The target is a winged helix-turn-helix domain-containing protein from Gammaproteobacteria.

Target sequence: MSASRTKTSFYRRLLLAHLIEQGVNTVPKLEAEIGIPRRTAQDTINAMADLDIQCEFVGANKDGYYRINHWGAVNPQWVNQQISQIRQVLGYCG

Starting nanobody, numbered sequentially along its chain: EVQLVESGGGLVQPGRSLTLSCAASGFISEFIRMGWYRQAPGKQRELVAAIVFRIIDYADSVKGRFTISRDNAKNSIYLQMNSLRPEDTALYYCARRQYGSIGSPYEYWGQGTQVTVSS

This is the structural model for those sequences.
Amino acid sequence: MSASRTKTSFYRRLLLAHLIEQGVNTVPKLEAEIGIPRRTAQDTINAMADLDIQCEFVGANKDGYYRINHWGAVNPQWVNQQISQIRQVLGYCG
Amino acid sequence: EVQLVESGGGLVQPGRSLTLSCAASGFISEFIRMGWYRQAPGKQRELVAAIVFRIIDYADSVKGRFTISRDNAKNSIYLQMNSLRPEDTALYYCARRQYGSIGSPYEYWGQGTQVTVSS
């Protein structure tokens, strides 16, 4: 049974926010890490604001990186504890 | 709580190799950043190598000589140190990235293992 589009959209934002916090903090790094298409990664980062996750691009284009300034109402410790299940639901390659 | 126990340090001659190990107790995930830092006397602690699944960061001074690896089944990371130089002499710490109460990340540190490279 596959997860709903609502759940997978939510989980994708959590996974990318977690990875950014762990130092996987550019779109090329995210693509290399989990195989996420560049456009999907950019859209997911932009959509973090819908969850009140404050994600900021710091620095200049090619030398810049993303930083999580605030997780809003999301509990990052919960995300960390669930990260293997979140990855499994999303089906991104290891 | 997480505990990190480093091992494998020692005294070696320049040009030789060592392998450091860090065993973690408690849950680790390949998506949790772990790494090696080192601190020489009178210097600030510096990153040597870190790994999050497929993304690996190395300090420029160790690229091509050191290799970090991770064995999830043993809850362990390793640092293979080849072509050791006297300037690699330092206390080497294992670290795991943690979230604070407010969400700000910090490193959780092991006790360290000494590597001394001298003739």

All structures and changes in binding described here are a computational model's predictions, and none is measured.

## Variant 1: E30W, D57E

With E30W in CDR1 and D57E in CDR2, predicted affinity falls far below that of the starting design, which remains the baseline. The binder's Glu30 forms a salt bridge with target Arg87, while its Asp57 only grazes target Lys29. The variant cannot be placed reliably. Tryptophan's lack of charge is a plausible cause, but the two mutations are not separated.

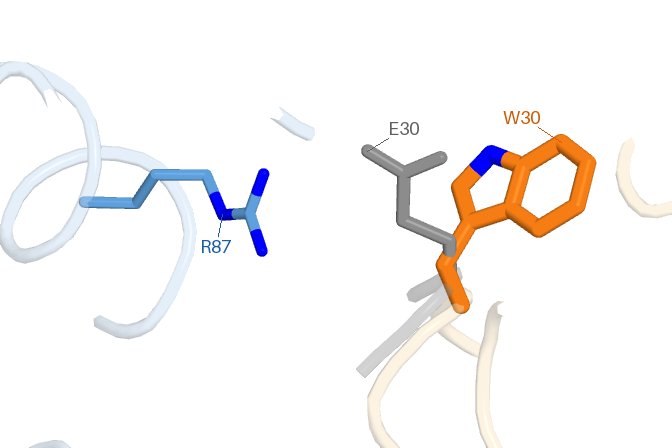
E30W beside target Arg87, with the old side chain gray, the new one orange and the target blue. These views use one predicted model apiece and draw its polar contacts as dashes; the text goes by what most predictions agree on, which may be fewer bonds.

## Variant 2: S29Y, R97N

S29Y in CDR1 and R97N in CDR3 make a much poorer predicted binder. Binder Ser29 brushes target Ile83 and Ser84, and binder Arg97 hydrogen-bonds to the target's Glu21 backbone and rests against its Gln22. No dependable complex emerges. Tyrosine may crowd the site, or asparagine may be too short to replace arginine.

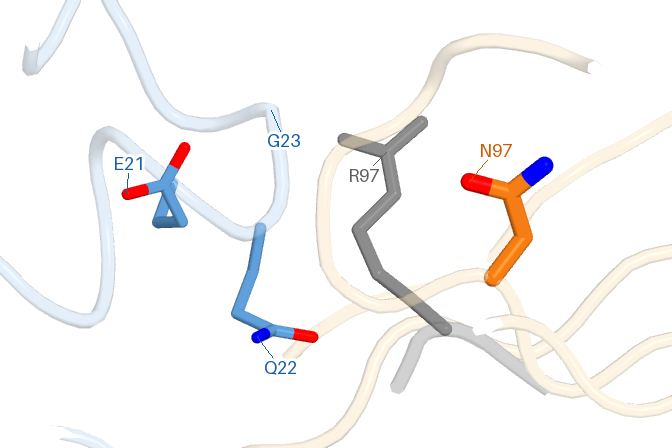
R97N overlaid on the baseline pose, with target Glu21, Gln22 and Gly23.

## Variant 3: I55G

The CDR2 mutation I55G is far inferior by the score. Binder Ile55 lies against target Val24, Lys29 and Glu33, with a backbone hydrogen bond to the last. Glycine has no side chain to cover this patch, which probably explains why the variant has no clear binding mode.

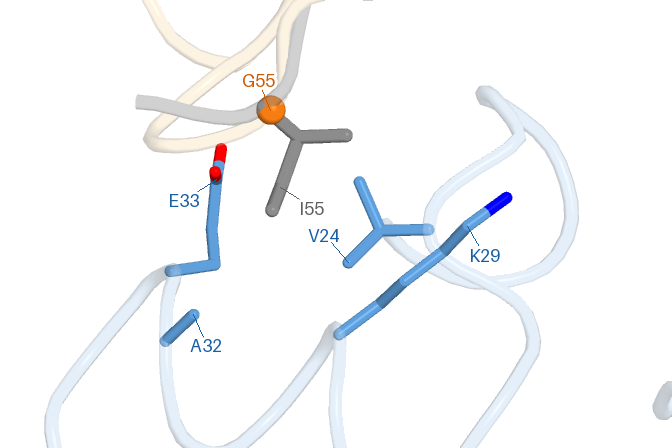
I55G overlaid on the baseline pose, with target Val24, Lys29, Ala32 and Glu33.

## Variant 4: G103V

G103V, in CDR3, lowers predicted affinity sharply. Binder Gly103 makes only glancing contact with target Glu21, Trp71 and Pro76, and the variant's placement is uncertain. Such light contacts do not explain the loss. The loop may need glycine's small size or backbone freedom.

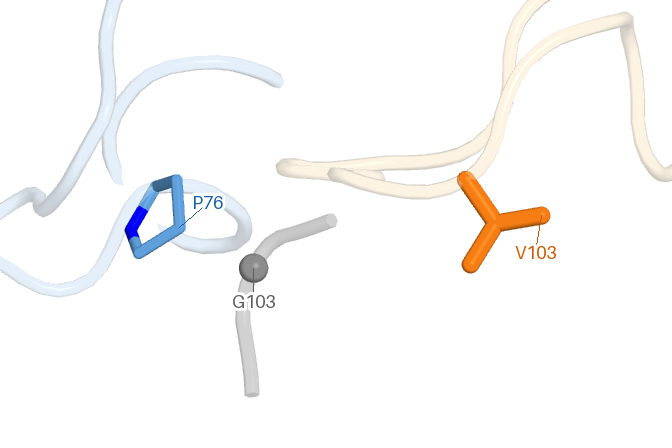
G103V overlaid on the baseline pose, with target Pro76.

## Variant 5: F31Y, P105A

The variant with F31Y in CDR1 and P105A in CDR3 is expected to be a stronger binder and becomes the baseline. Binder Phe31 contacts target Leu15, Leu19, Ile34, Ile83 and Arg87. Tyrosine instead lies against target Ile83, Ser84 and Arg87, a more polar setting that may suit its hydroxyl, and keeps the backbone hydrogen bond to target His18. Binder Ala105 meets target Glu21 as proline does.

Elsewhere, binder Asp57 gains a salt bridge with target Lys29, and binder Tyr99 gains a backbone hydrogen bond to target Gln77. The interface may be settling differently as a whole, and neither mutation can be credited alone.

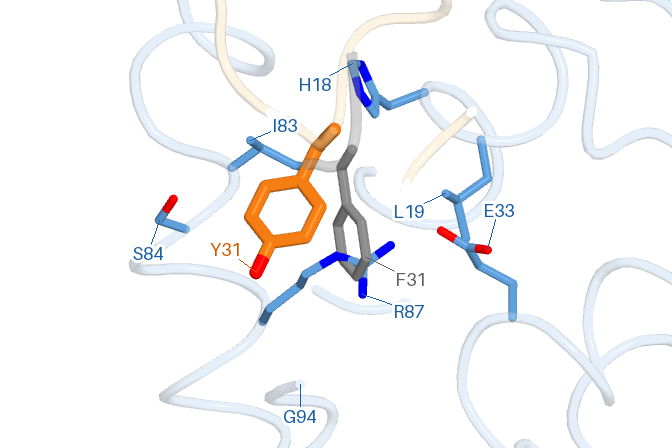
F31Y among target residues including His18, Leu19, Ile83, Ser84 and Arg87.

## Variant 6: G100R

Predicted affinity drops steeply with G100R in CDR3. The backbone of binder Gly100 hydrogen-bonds to target Gln77, a close approach that may leave no room for arginine. There is no trustworthy structure of the variant complex to confirm this.

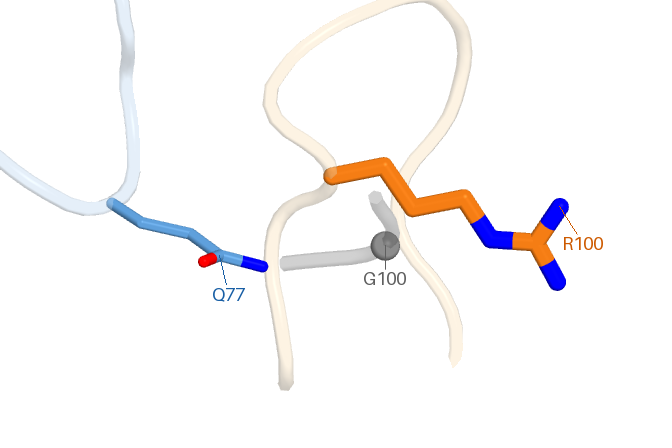
G100R overlaid on the baseline pose, with target Gln77.

## Variant 7: F53A

F53A, in CDR2, is superior by the score and is carried forward. Binder Phe53 presses against target Glu33, whereas alanine hardly reaches it, and the neighbouring binder Arg54 now forms a salt bridge with that glutamate. Removing a hydrophobic ring from beside a carboxylate seems to admit a more suitable partner.

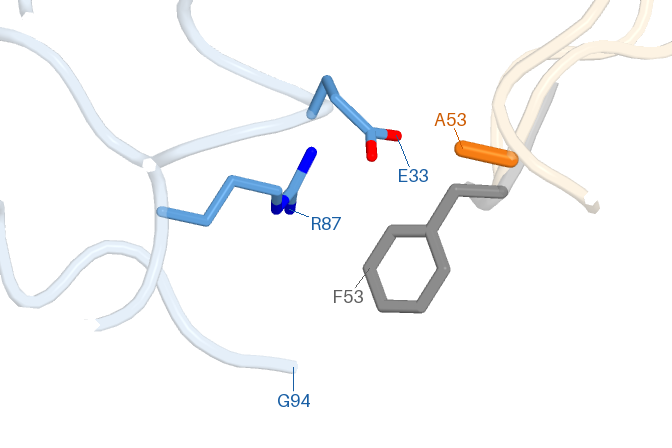
F53A with target Glu33, Arg87 and Gly94.

## Variant 8: I32M, R33H

Together, the CDR1 mutations I32M and R33H give a far poorer predicted binder. Binder Ile32 contacts target Asn80. Binder Arg33 lies along target Gln22 and Gly23, and its backbone hydrogen-bonds to that glutamine. The variant has no reliable orientation on the target. Flexible methionine, shorter histidine or both may spoil the fit.

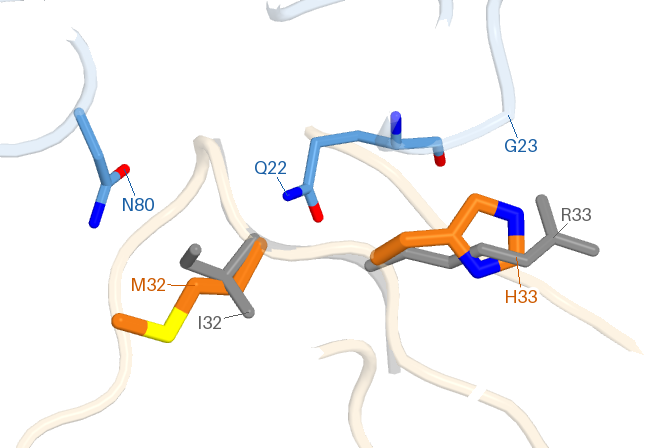
I32M and R33H overlaid on the baseline pose, with target Gln22, Gly23 and Asn80.

## Variant 9: I102Y

With I102Y in CDR3, predicted affinity rises, and the mutation joins the baseline. Neither isoleucine nor tyrosine touches the target consistently, so the contacts do not explain the gain. An effect on loop shape is possible.

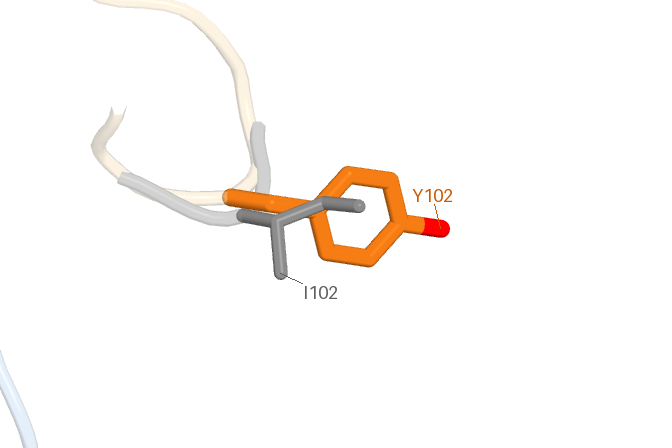
I102Y, with no target residue near enough to be drawn.

## Variant 10: D57H

The CDR2 variant D57H is expected to be a much weaker binder. In the baseline, Asp57 pairs with the positive charge of target Lys29. Histidine cannot supply the negative partner, a likely reason that no convincing complex is predicted.

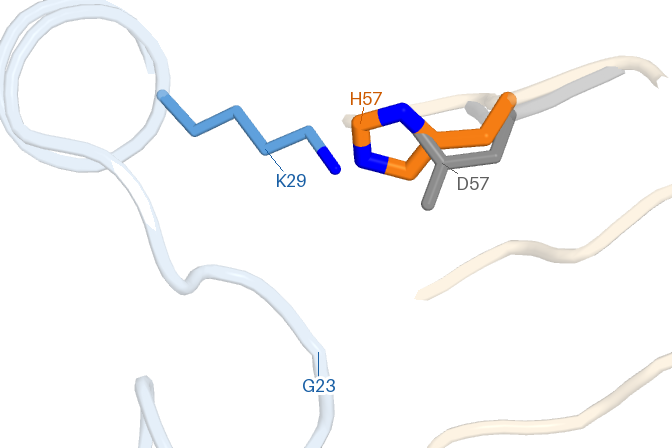
D57H overlaid on the baseline pose, with target Gly23 and Lys29.

## Variant 11: R54Y

R54Y, also in CDR2, causes a large fall in predicted affinity. Binder Arg54 holds target Glu33 through packing, a salt bridge and a backbone hydrogen bond, and also bonds to the target backbone at Glu33 and Gly94. The variant's binding mode is unresolved. Tyrosine would remove a like charge near target Arg87, but disrupting this network probably costs more.

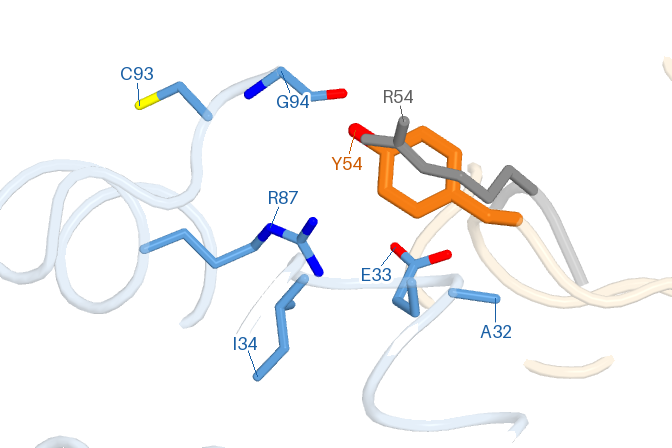
R54Y overlaid on the baseline pose, with target residues including Glu33, Arg87 and Gly94.

## Variant 12: Y31E

Y31E, in CDR1, leaves predicted affinity about level, and the baseline keeps Tyr31. Glutamate preserves the backbone hydrogen bond to target His18 and the packing against target Ile83 and Arg87. It adds a salt bridge with that arginine, whose charge is no longer close to binder Arg54. The cost of stripping water from the carboxylate may cancel these apparent gains.

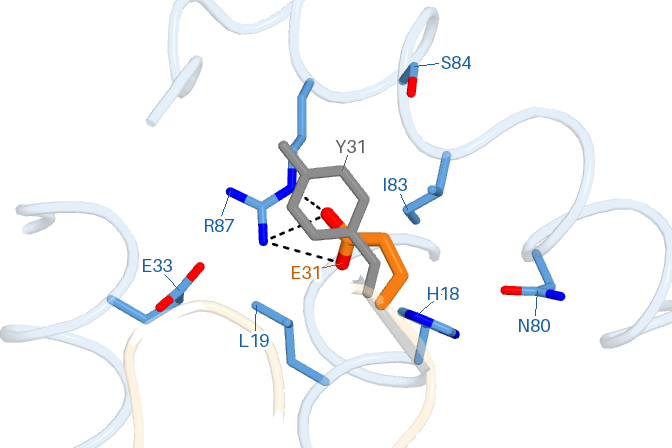
Y31E among target residues including His18, Ile83 and Arg87.

## Variant 13: A53S

A53S, in CDR2, yields a better predicted binder and a new baseline. Where binder Ala53 only skims target Glu33, serine hydrogen-bonds to it. A small hydroxyl appears to suit the carboxylate while leaving room for the salt bridge from binder Arg54.

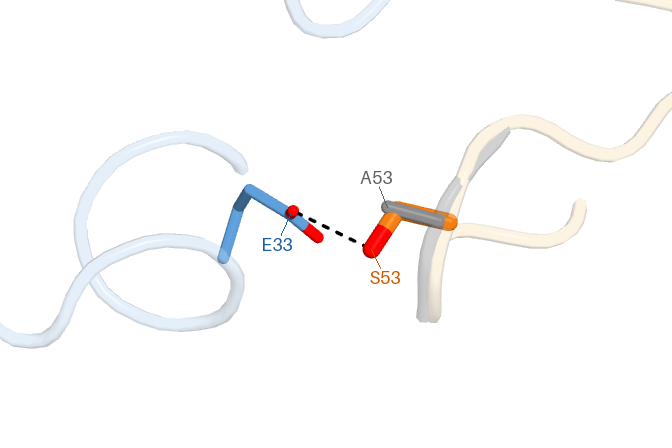
A53S with target Glu33.

## Variant 14: Y31L, Y99M

The pairing of Y31L in CDR1 and Y99M in CDR3 is inferior by the score. Binder Leu31 keeps the contacts of the tyrosine it replaces. Binder Met99 still meets target Glu21, Pro76, Gln77 and Asn80, but loses tyrosine's hydrogen bonds to target His18 and Gln22 and its packing against His18 and Trp71.

Binder Ile32 also leaves target Asn80, although binder Arg33 gains a hydrogen bond to the target's Gln22 backbone and binder Val52 reaches target Val24. The losses at position 99 offer a plausible explanation, but neither mutation is tested alone.

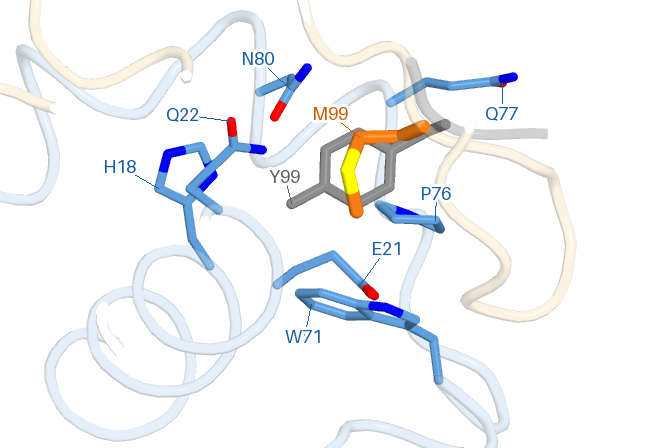
Y99M with target residues including His18, Glu21, Gln22, Trp71 and Pro76.

## Variant 15: R33T

R33T, in CDR1, sends predicted affinity far below the baseline. Threonine keeps arginine's packing and backbone hydrogen bond with target Gln22, and adds hydrogen bonds to that residue. Contact with target Gly23 disappears, binder Ala105 leaves target Glu21, and binder Arg54 is no longer near target Arg87. These changes do not readily explain so large a loss, though arginine's reach may help seat the binder.

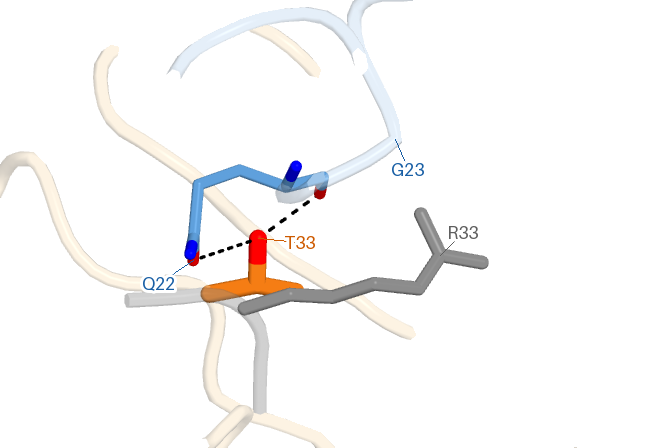
R33T with target Gln22 and Gly23.

## Variant 16: R33T, I55Y

Combining R33T with I55Y in CDR2 is expected to give a far weaker binder than the baseline. Binder Arg33 covers target Gln22 and Gly23, and binder Ile55 fits against target Val24, Lys29, Ala32 and Glu33. The variant cannot be positioned with confidence. Tyrosine may be too bulky, but R33T is already costly alone, so the effect of I55Y is unknown.

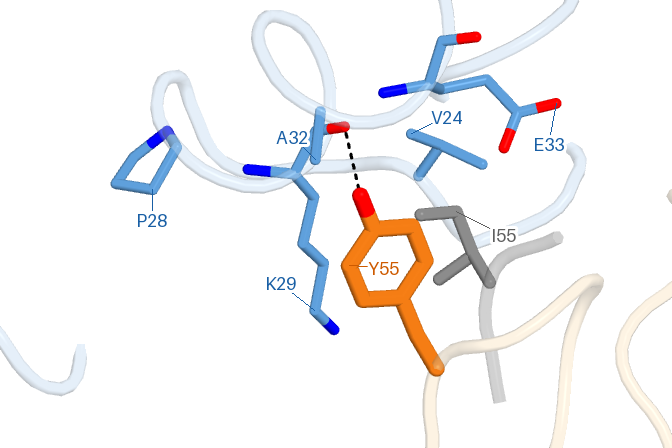
I55Y overlaid on the baseline pose, with target Val24, Pro28, Lys29, Ala32 and Glu33.

## The resulting design

Variant 13 is the best overall and a far better predicted binder than the start, with a confidently modelled interface. It carries F31Y, F53S (by way of alanine), I102Y and P105A.

Final sequence: EVQLVESGGGLVQPGRSLTLSCAASGFISEYIRMGWYRQAPGKQRELVAAIVSRIIDYADSVKGRFTISRDNAKNSIYLQMNSLRPEDTALYYCARRQYGSYGSAYEYWGQGTQVTVSS

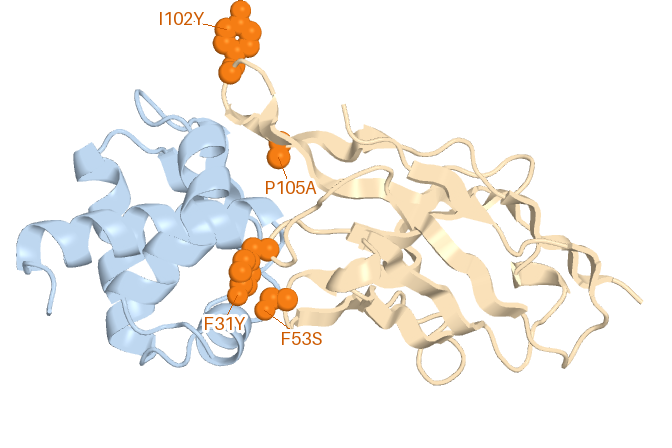
The final complex, with the target pale blue, the binder pale orange and side chains that differ from the start as orange spheres.

## What the predictions favor

In CDR2, the predictions favor polar partners for the target's charges: a small hydrogen-bonding Ser53 and a positive Arg54 at target Glu33, and a negative Asp57 at target Lys29. Between them, the binder's aliphatic Ile55 covers the patch around target Val24 and Ala32.

Around target His18, Glu21 and Gln22, they favor keeping the binder's long Arg33. Evidence from paired mutations also supports its Arg97 and its Tyr99, which offers both a ring and a hydroxyl. Binder position 31 packs against target Ile83 and Arg87, with tyrosine and glutamate serving about equally. Binder Tyr102 is favored without a steady contact, and Ala105 is supported only together with F31Y.

The predictions argue against a bulky hydrophobic ring at binder position 53, removing the charges at 54 or 57, stripping the side chain from 55, or putting large residues in place of Gly100 and Gly103. An added hydrogen bond or salt bridge does not by itself ensure higher predicted affinity.